# Tuning an antibody interface against CyaY

An aspartate sits in a loop just past a helix of CyaY, amid a run of acidic and nonpolar residues. The target is this iron-sulfur cluster assembly protein from Pseudomonadota, and the binder is an antibody Fv. Every structure and binding outcome here was computed, and nothing was measured.

Target sequence: MTDTEFQAVVDATLVQVEEYIESLVDTLDLDADSMRSGNVLTLDFEDKGKMILNSQVANHELWLAAKSGGFHYQYANGEWLETRSKTPFKTHFVELLRGQLGRDCPSF

Starting Fv: VH: QVQLVQSGAEVKKPGSSVKVSCKASGYTFTSYQIHWVRQAPGQGLEWIGVIRVSRGKTAYNQKFKGRATITADKSTSTAYMELSSLRSEDTAVYYCARLNVILVENRVEVGVWGQGTLVTVSS VL: QIQLTQSPSSLSASVGDRVTITCSASSSVNNLYWYQQKPGKAPKAWIYKASNLQSGVPSRFSGSGSGTDYTLTISSLQPEDFATYYCQQLYKGLLTFGGGTKVEIK

A model of the two together, with the target as the first chain:
Amino acid sequence: MTDTEFQAVVDATLVQVEEYIESLVDTLDLDADSMRSGNVLTLDFEDKGKMILNSQVANHELWLAAKSGGFHYQYANGEWLETRSKTPFKTHFVELLRGQLGRDCPSF
Amino acid sequence: QVQLVQSGAEVKKPGSSVKVSCKASGYTFTSYQIHWVRQAPGQGLEWIGVIRVSRGKTAYNQKFKGRATITADKSTSTAYMELSSLRSEDTAVYYCARLNVILVENRVEVGVWGQGTLVTVSS
Amino acid sequence: QIQLTQSPSSLSASVGDRVTITCSASSSVNNLYWYQQKPGKAPKAWIYKASNLQSGVPSRFSGSGSGTDYTLTISSLQPEDFATYYCQQLYKGLLTFGGGTKVEIK
Repeated sequence: MTDTEFQAVVDATLVQVEEYIESLVDTLDLDADSMRSGNVLTLDFEDKGKMILNSQVANHELWLAAKSGGFHYQYANGEWLETRSKTPFKTHFVELLRGQLGRDCPSF
Repeated sequence: QVQLVQSGAEVKKPGSSVKVSCKASGYTFTSYQIHWVRQAPGQGLEWIGVIRVSRGKTAYNQKFKGRATITADKSTSTAYMELSSLRSEDTAVYYCARLNVILVENRVEVGVWGQGTLVTVSS
Repeated sequence: QIQLTQSPSSLSASVGDRVTITCSASSSVNNLYWYQQKPGKAPKAWIYKASNLQSGVPSRFSGSGSGTDYTLTISSLQPEDFATYYCQQLYKGLLTFGGGTKVEIK
């Protein structure tokens, strides 16, 4: 995977997360803002804190900071896998979001 | 099954108030917004406002601000819309609605509309 | 608050006709929705995010547009398509409807 290919996959992933959060804010009992600056996406849940997605080009990793901790993902076979548990990002992000908000959330 | 069931039709005098109820079942009431929309006879849909149930956070169409009050009772899973200072032009069918949730990859969690409540304001 | 203007307000058409309905927003919107409503019934969600058909919506329906200008098209009108169609915008729980377009049998 080239740095250019990596950046394209990160950009696509951050767009999907932004779209998911926007849909929840539009229809669920949830207040959130998303703000993107380059390869950093900040999700601000007001009194529920923040989740921050970032990437590291040198390691080709997606990084997530959440209330429960920091997590790293590597891209393989069309998906991000958490580096220690091998949990898919789409599943793991929603689990972390549920913990962050203290409520149920629909699947990614 | 997800349902929104509204209170029955009402006939009101100008200057009075009406309070329409919307009882939710089949889902977690505090997890979703409830919208209120009205439709006068032969006219289009008009948004009144919305409530985020868990905190009671509301927003209103500017046209109704000051006259409409949207509330919810979490213990009975019921939302309410009260409209004060009624006029003949407030005659309409009033709907409550839980909107569709649009997810990534075009997955949809289907919403629901109440059956509507006819409010008639006549002098 | 964003204003949505639909055109035309009504039209008469025959079965088999191609029908186009427009929706113009007073400022750019990210997500535009379409509803179908038949007399005496609550509106049904029809098209979401400008161009995606709700489950069960026939493929003769299509939506397009971005920014301020959106269309709903019926490629070959069928008897069950005679209804009123509304565009709708949603942003952080704030909802706006267009004035509606009534599609009638000629």

Numbering is sequential along each chain. That aspartate, target D29, initially lay against CDR-H1 and CDR-H2. Each design was compared with the baseline, the best sequence up to that point.

## Design 1: heavy-chain Q33S/R107E

Binding of heavy-chain Q33S/R107E was predicted to be weaker than that of the baseline. The glutamine, in CDR-H1, had hydrogen-bonded to the target backbone from V25 to L28, and the arginine, in CDR-H3, to the backbone of target S107 and F108. Serine has less reach and glutamate cannot donate such bonds, but no reliable pose emerged and neither mutation was isolated.

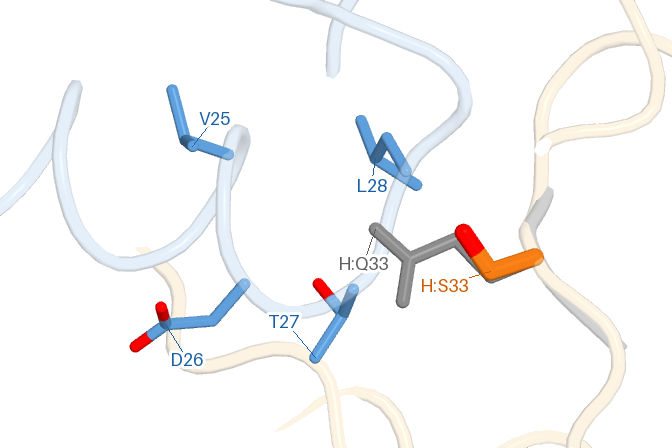
Heavy-chain Q33S overlaid on the baseline pose, with the old side chain gray, the new one orange and target V25, D26, T27 and L28 blue. These views use one predicted model apiece and draw its polar contacts as dashes; the text follows the consensus of the predictions, so the two can differ.

## Design 2: heavy-chain Q33S / light-chain L90R

Carrying heavy-chain Q33S and light-chain L90R, the Fv was expected to bind worse than the baseline. The CDR-L3 leucine had rested against target D26. Arginine could in principle pair with that aspartate, but the complex was too uncertain to show whether it did.

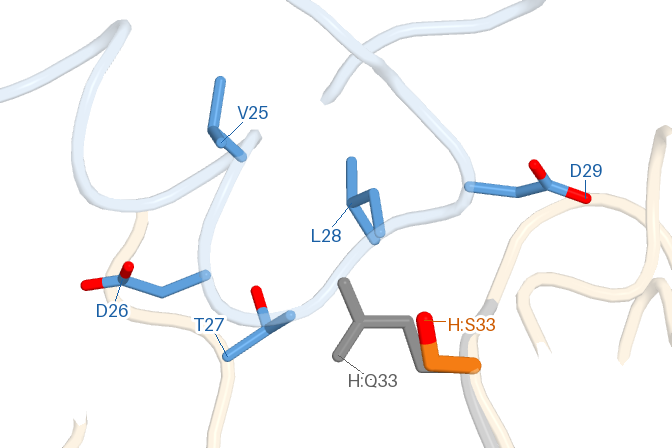
Heavy-chain Q33S overlaid on the baseline pose, beside target V25 through D29.

## Design 3: heavy-chain L103A

For heavy-chain L103A, the prediction was reduced binding. This CDR-H3 leucine had nestled against target Y20 and P106. The variant could not be placed reliably, but alanine is probably too small to cover that nonpolar patch.

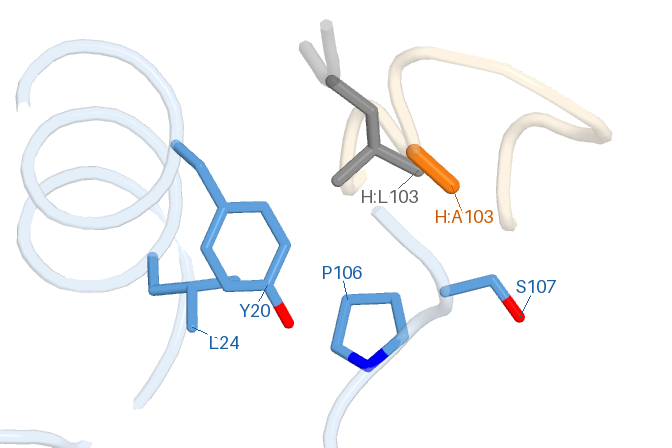
Heavy-chain L103A with target Y20, L24, P106 and S107.

## Design 4: light-chain K92R

Light-chain K92R was computed to stabilize binding and entered the baseline. Like the lysine, the CDR-L3 arginine touched target V25, bonded through its backbone to target D26 and formed a salt bridge with target D33. It added a hydrogen bond to the backbone of target A32, while light-chain G93 gained a backbone bond to target D26. Arginine's broad guanidinium group likely helped by serving two partners at once.

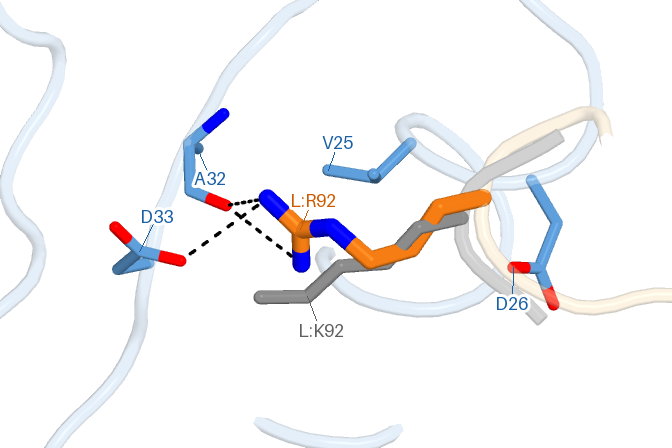
Light-chain K92R with target V25, D26, A32 and D33.

## Design 5: light-chain L90P/R92G

With light-chain L90P/R92G, the modelled Fv appeared to bind far less tightly. Glycine removed the side chain that had reached target A32 and D33, and proline, replacing the leucine against target D26, may have distorted CDR-L3. No dependable structure was available to check either idea.

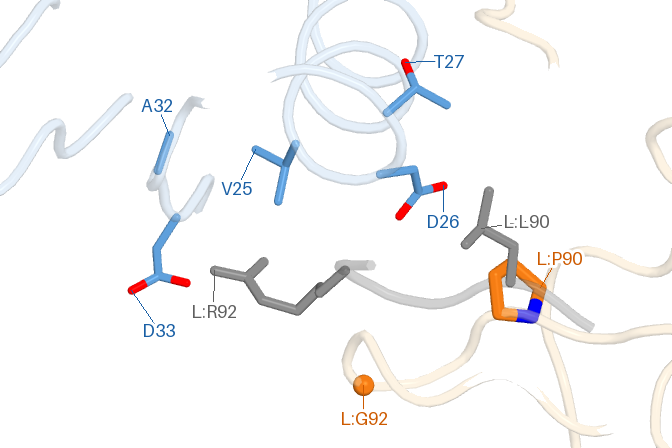
Light-chain L90P/R92G overlaid on the baseline pose, near target V25, D26, T27, A32 and D33.

## Design 6: heavy-chain R107Y

Modelling heavy-chain R107Y suggested much poorer binding. The pose was uncertain, but tyrosine presumably could not reproduce arginine's hydrogen bonds to the backbone of target S107 and F108, at the end of the chain.

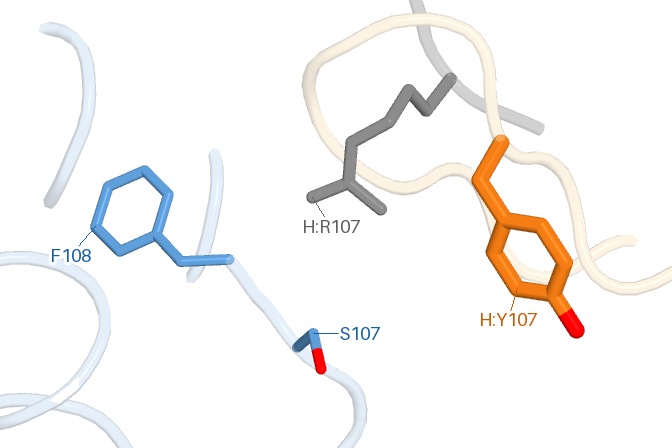
Heavy-chain R107Y with target S107 and F108.

## Design 7: heavy-chain V53R / light-chain R92W

Predicted binding of heavy-chain V53R with light-chain R92W was far weaker than that of the baseline. The valine had only grazed target D29, whereas the light-chain arginine had made a salt bridge with target D33 that tryptophan cannot form. Either bulky replacement could have contributed, and the binding geometry remained unresolved.

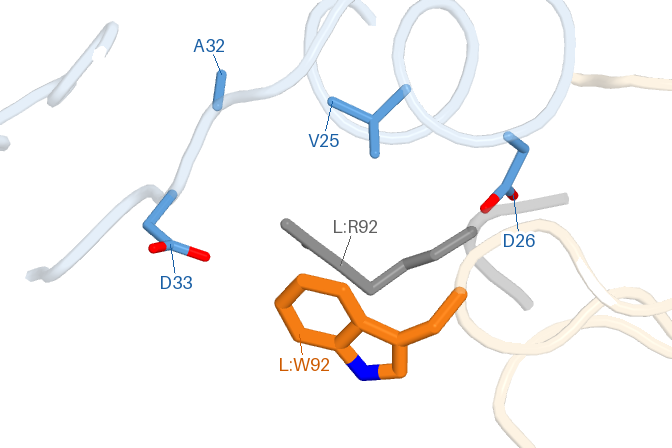
Light-chain R92W overlaid on the baseline pose, near target V25, D26, A32 and D33.

## Design 8: heavy-chain E105R

Carrying heavy-chain E105R, the Fv was predicted to bind worse. A salt bridge from CDR-H3 to target K90 gave way to neighbouring positive charges, which probably repelled each other. Hydrogen bonds from heavy-chain R107 to target F108 and from light-chain G93 to target D26 also disappeared.

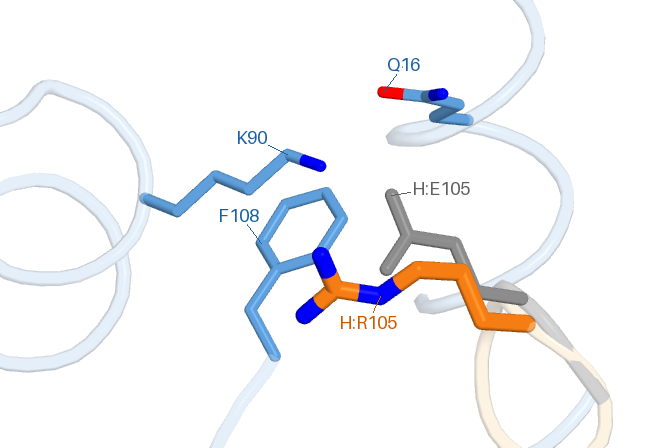
Heavy-chain E105R with target Q16, K90 and F108.

## Design 9: heavy-chain L103D

For heavy-chain L103D, the prediction was sharply reduced binding. No trustworthy pose resulted, but aspartate would put a charge where leucine had met target Y20 and P106. The cost of stripping water from that charge may explain why the drop was larger than with alanine.

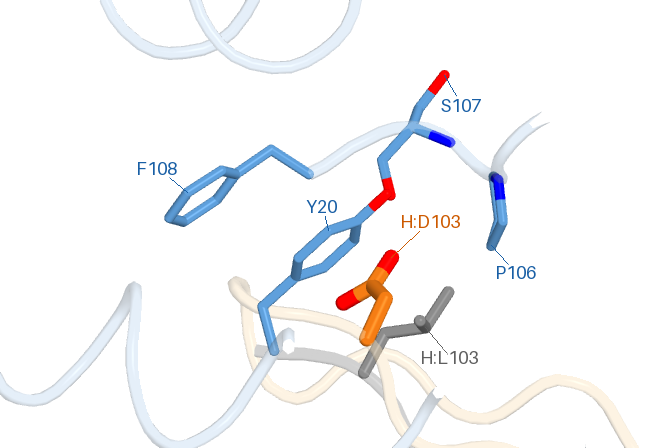
Heavy-chain L103D overlaid on the baseline pose, near target Y20, P106, S107 and F108.

## Design 10: heavy-chain S31D

Heavy-chain S31D was computed to stabilize binding and joined light-chain K92R in the baseline. This CDR-H1 position kept its backbone hydrogen bonds to target D29 and R103. The aspartate also leaned against target R103 and formed a salt bridge with it, apparently exploiting a positive spot in a largely acidic site.

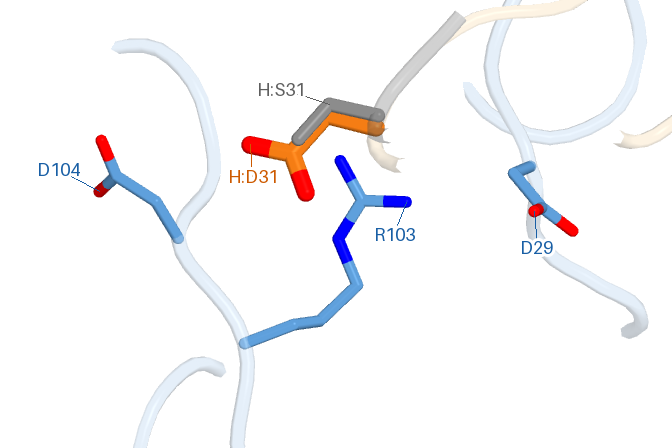
Heavy-chain S31D with target D29, R103 and D104.

## Design 11: heavy-chain R52F/V101T

With heavy-chain R52F/V101T, the modelled Fv appeared to bind less tightly. In CDR-H2, phenylalanine still touched target D29 but lost arginine's salt bridge to target D31 and its bond to the backbone of target V25. In CDR-H3, threonine turned a faint contact with target T27 into a hydrogen bond. The losses plausibly outweighed that gain, though neither mutation was tested alone.

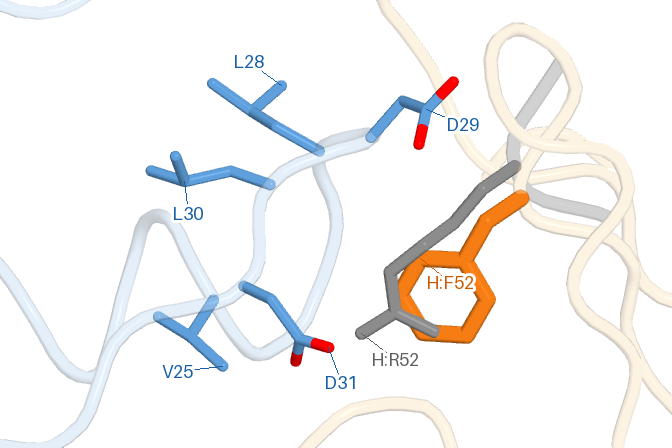
Heavy-chain R52F with target V25 and L28 through D31.

## Design 12: heavy-chain Q33S/R107K

Modelling heavy-chain Q33S/R107K suggested much poorer binding. The Fv shifted, with serine bonding to target D29 instead of the backbone from V25 to L28, and heavy-chain D31 losing contacts with target D29 and R103. Lysine preserved arginine's charge yet found no stable partner, hinting that charge alone was insufficient there.

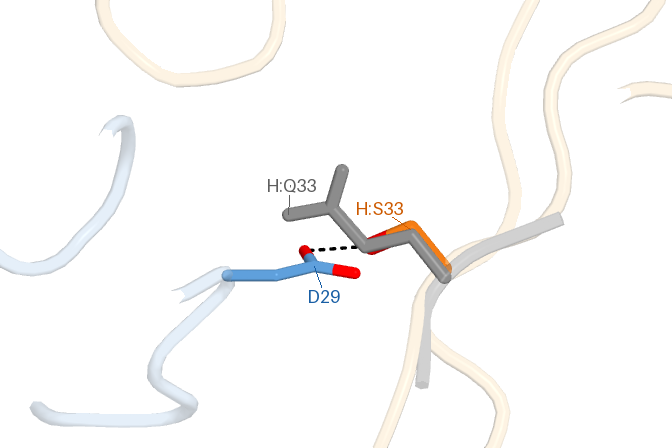
Heavy-chain Q33S near target D29, with the baseline overlaid on the new pose.

## Design 13: heavy-chain V53P / light-chain N30K

Predicted binding of heavy-chain V53P with light-chain N30K was far stronger than that of the baseline, and both were carried forward. Proline traded valine's backbone hydrogen bond to target D29 for close packing and may have stiffened CDR-H2. In CDR-L1, lysine formed a salt bridge with target E22, which asparagine had only brushed. The gain could not be apportioned between them.

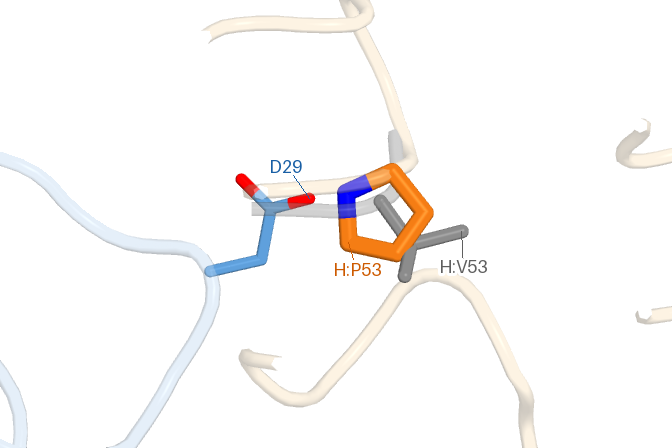
Heavy-chain V53P with target D29.

## Design 14: heavy-chain Y32R/L99K

Carrying heavy-chain Y32R/L99K, the Fv was expected to bind far worse. The CDR-H1 tyrosine had lain against target L28, whereas arginine made no lasting contact. The CDR-H3 lysine, replacing a leucine that skimmed target T27, bonded to the backbone of target D26 and paired with target D29. However, the pose moved and heavy-chain D31 lost contacts with target D29 and R103. A new salt bridge need not repay a disturbed interface.

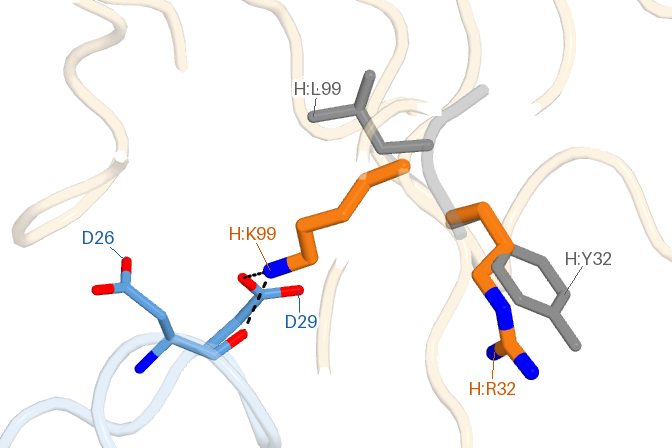
Heavy-chain Y32R/L99K near target D26 and D29, with the baseline overlaid on the new pose.

## Design 15: heavy-chain S54T/L103V

For heavy-chain S54T/L103V, the prediction was reduced binding. Threonine kept serine's hydrogen bonds to target D29, and valine still met target Y20 and P106, so the contacts did not explain the decline.

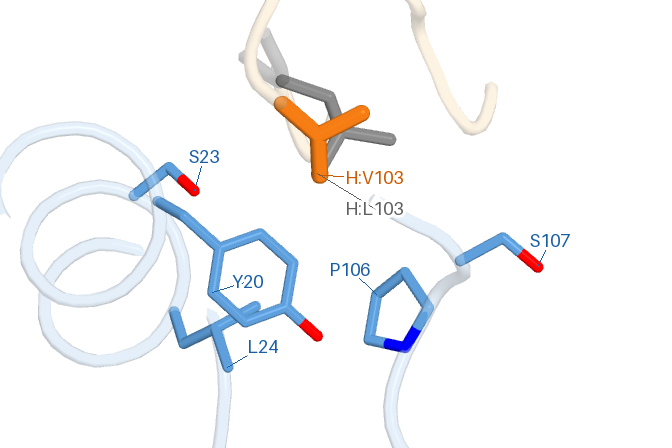
Heavy-chain L103V with target Y20, S23, L24, P106 and S107.

## Design 16: heavy-chain I102T

Heavy-chain I102T was computed to be roughly neutral for binding and was not kept. Both residues bonded to target S23 through their backbone, which probably made the side chain less important.

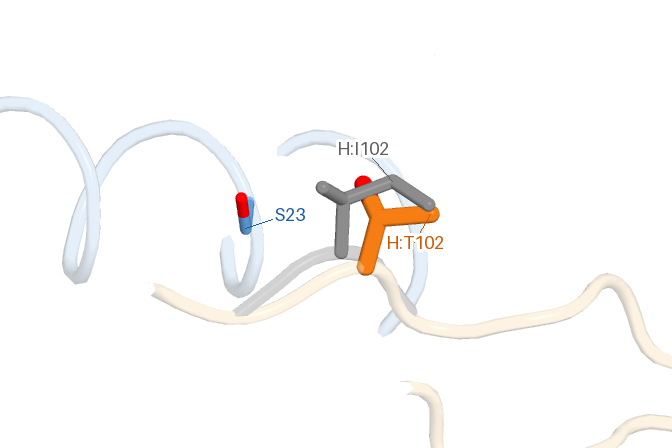
Heavy-chain I102T with target S23.

## Design 17: heavy-chain E109I

With heavy-chain E109I, the modelled Fv appeared to bind about as tightly, and the baseline stood. Isoleucine settled against target P106, which the CDR-H3 glutamate had scarcely reached, but the added contact brought no clear benefit.

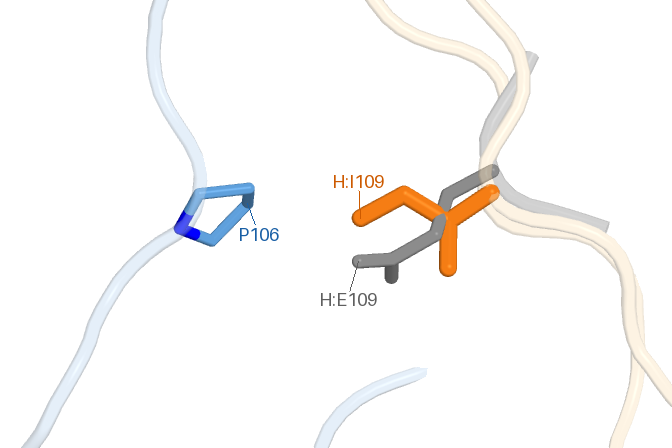
Heavy-chain E109I with target P106.

## Design 18: heavy-chain N100H/E105D

Modelling heavy-chain N100H/E105D suggested much poorer binding. Histidine, like asparagine, only grazed target T27. Aspartate lost glutamate's salt bridge to target K90, perhaps because it is a carbon shorter, and heavy-chain L103 slipped off target Y20. A contribution from the histidine could not be excluded.

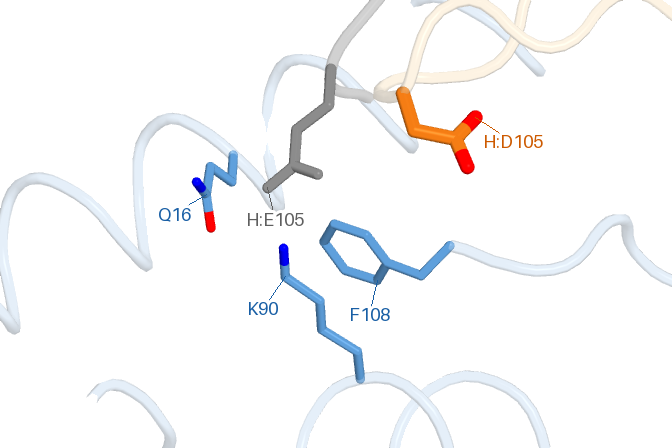
Heavy-chain E105D with target Q16, K90 and F108.

## What CyaY wants from a binder

Design 13 was the best overall, with far better predicted binding than the start and a confidently modelled interface. It carried heavy-chain S31D/V53P and light-chain N30K/K92R.

Final Fv: VH: QVQLVQSGAEVKKPGSSVKVSCKASGYTFTDYQIHWVRQAPGQGLEWIGVIRPSRGKTAYNQKFKGRATITADKSTSTAYMELSSLRSEDTAVYYCARLNVILVENRVEVGVWGQGTLVTVSS VL: QIQLTQSPSSLSASVGDRVTITCSASSSVKNLYWYQQKPGKAPKAWIYKASNLQSGVPSRFSGSGSGTDYTLTISSLQPEDFATYYCQQLYRGLLTFGGGTKVEIK

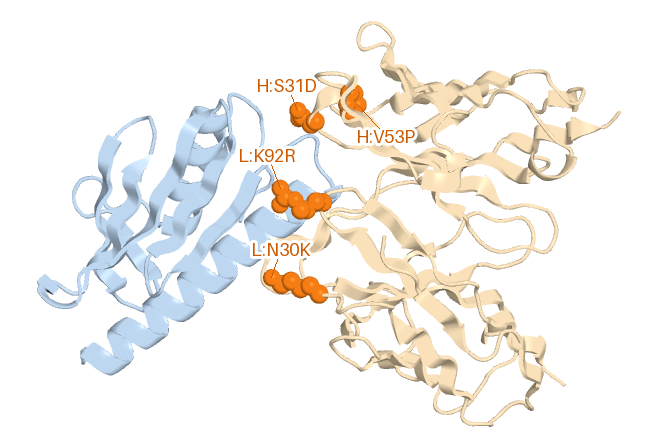
The final complex, with CyaY pale blue, the Fv pale orange and side chains that differ from the start as orange spheres.

Around the target's D29 loop, the predictions favor hydrogen bonding and close fit: heavy-chain Q33 along the backbone, Y32 against target L28, and P53 and S54 against target D29. They favor positive side chains facing the surrounding acids, with heavy-chain R52 at target D31, light-chain R92 at target D33 and light-chain K30 at target E22. Of these binder positions, only light-chain 92 was varied alone.

Elsewhere, the predictions favor acids opposite the target's bases, namely heavy-chain D31 by target R103 and heavy-chain E105 by target K90. They also favor leucine at heavy-chain 103 over target Y20 and P106, and arginine at heavy-chain 107 for the target's terminal backbone. Heavy-chain 102 and 109 each tolerated a substitution.

The changes to avoid, by these predictions, are shrinking or charging that leucine, placing a positive charge beside target K90, and giving up side chains that bond to the target's backbone.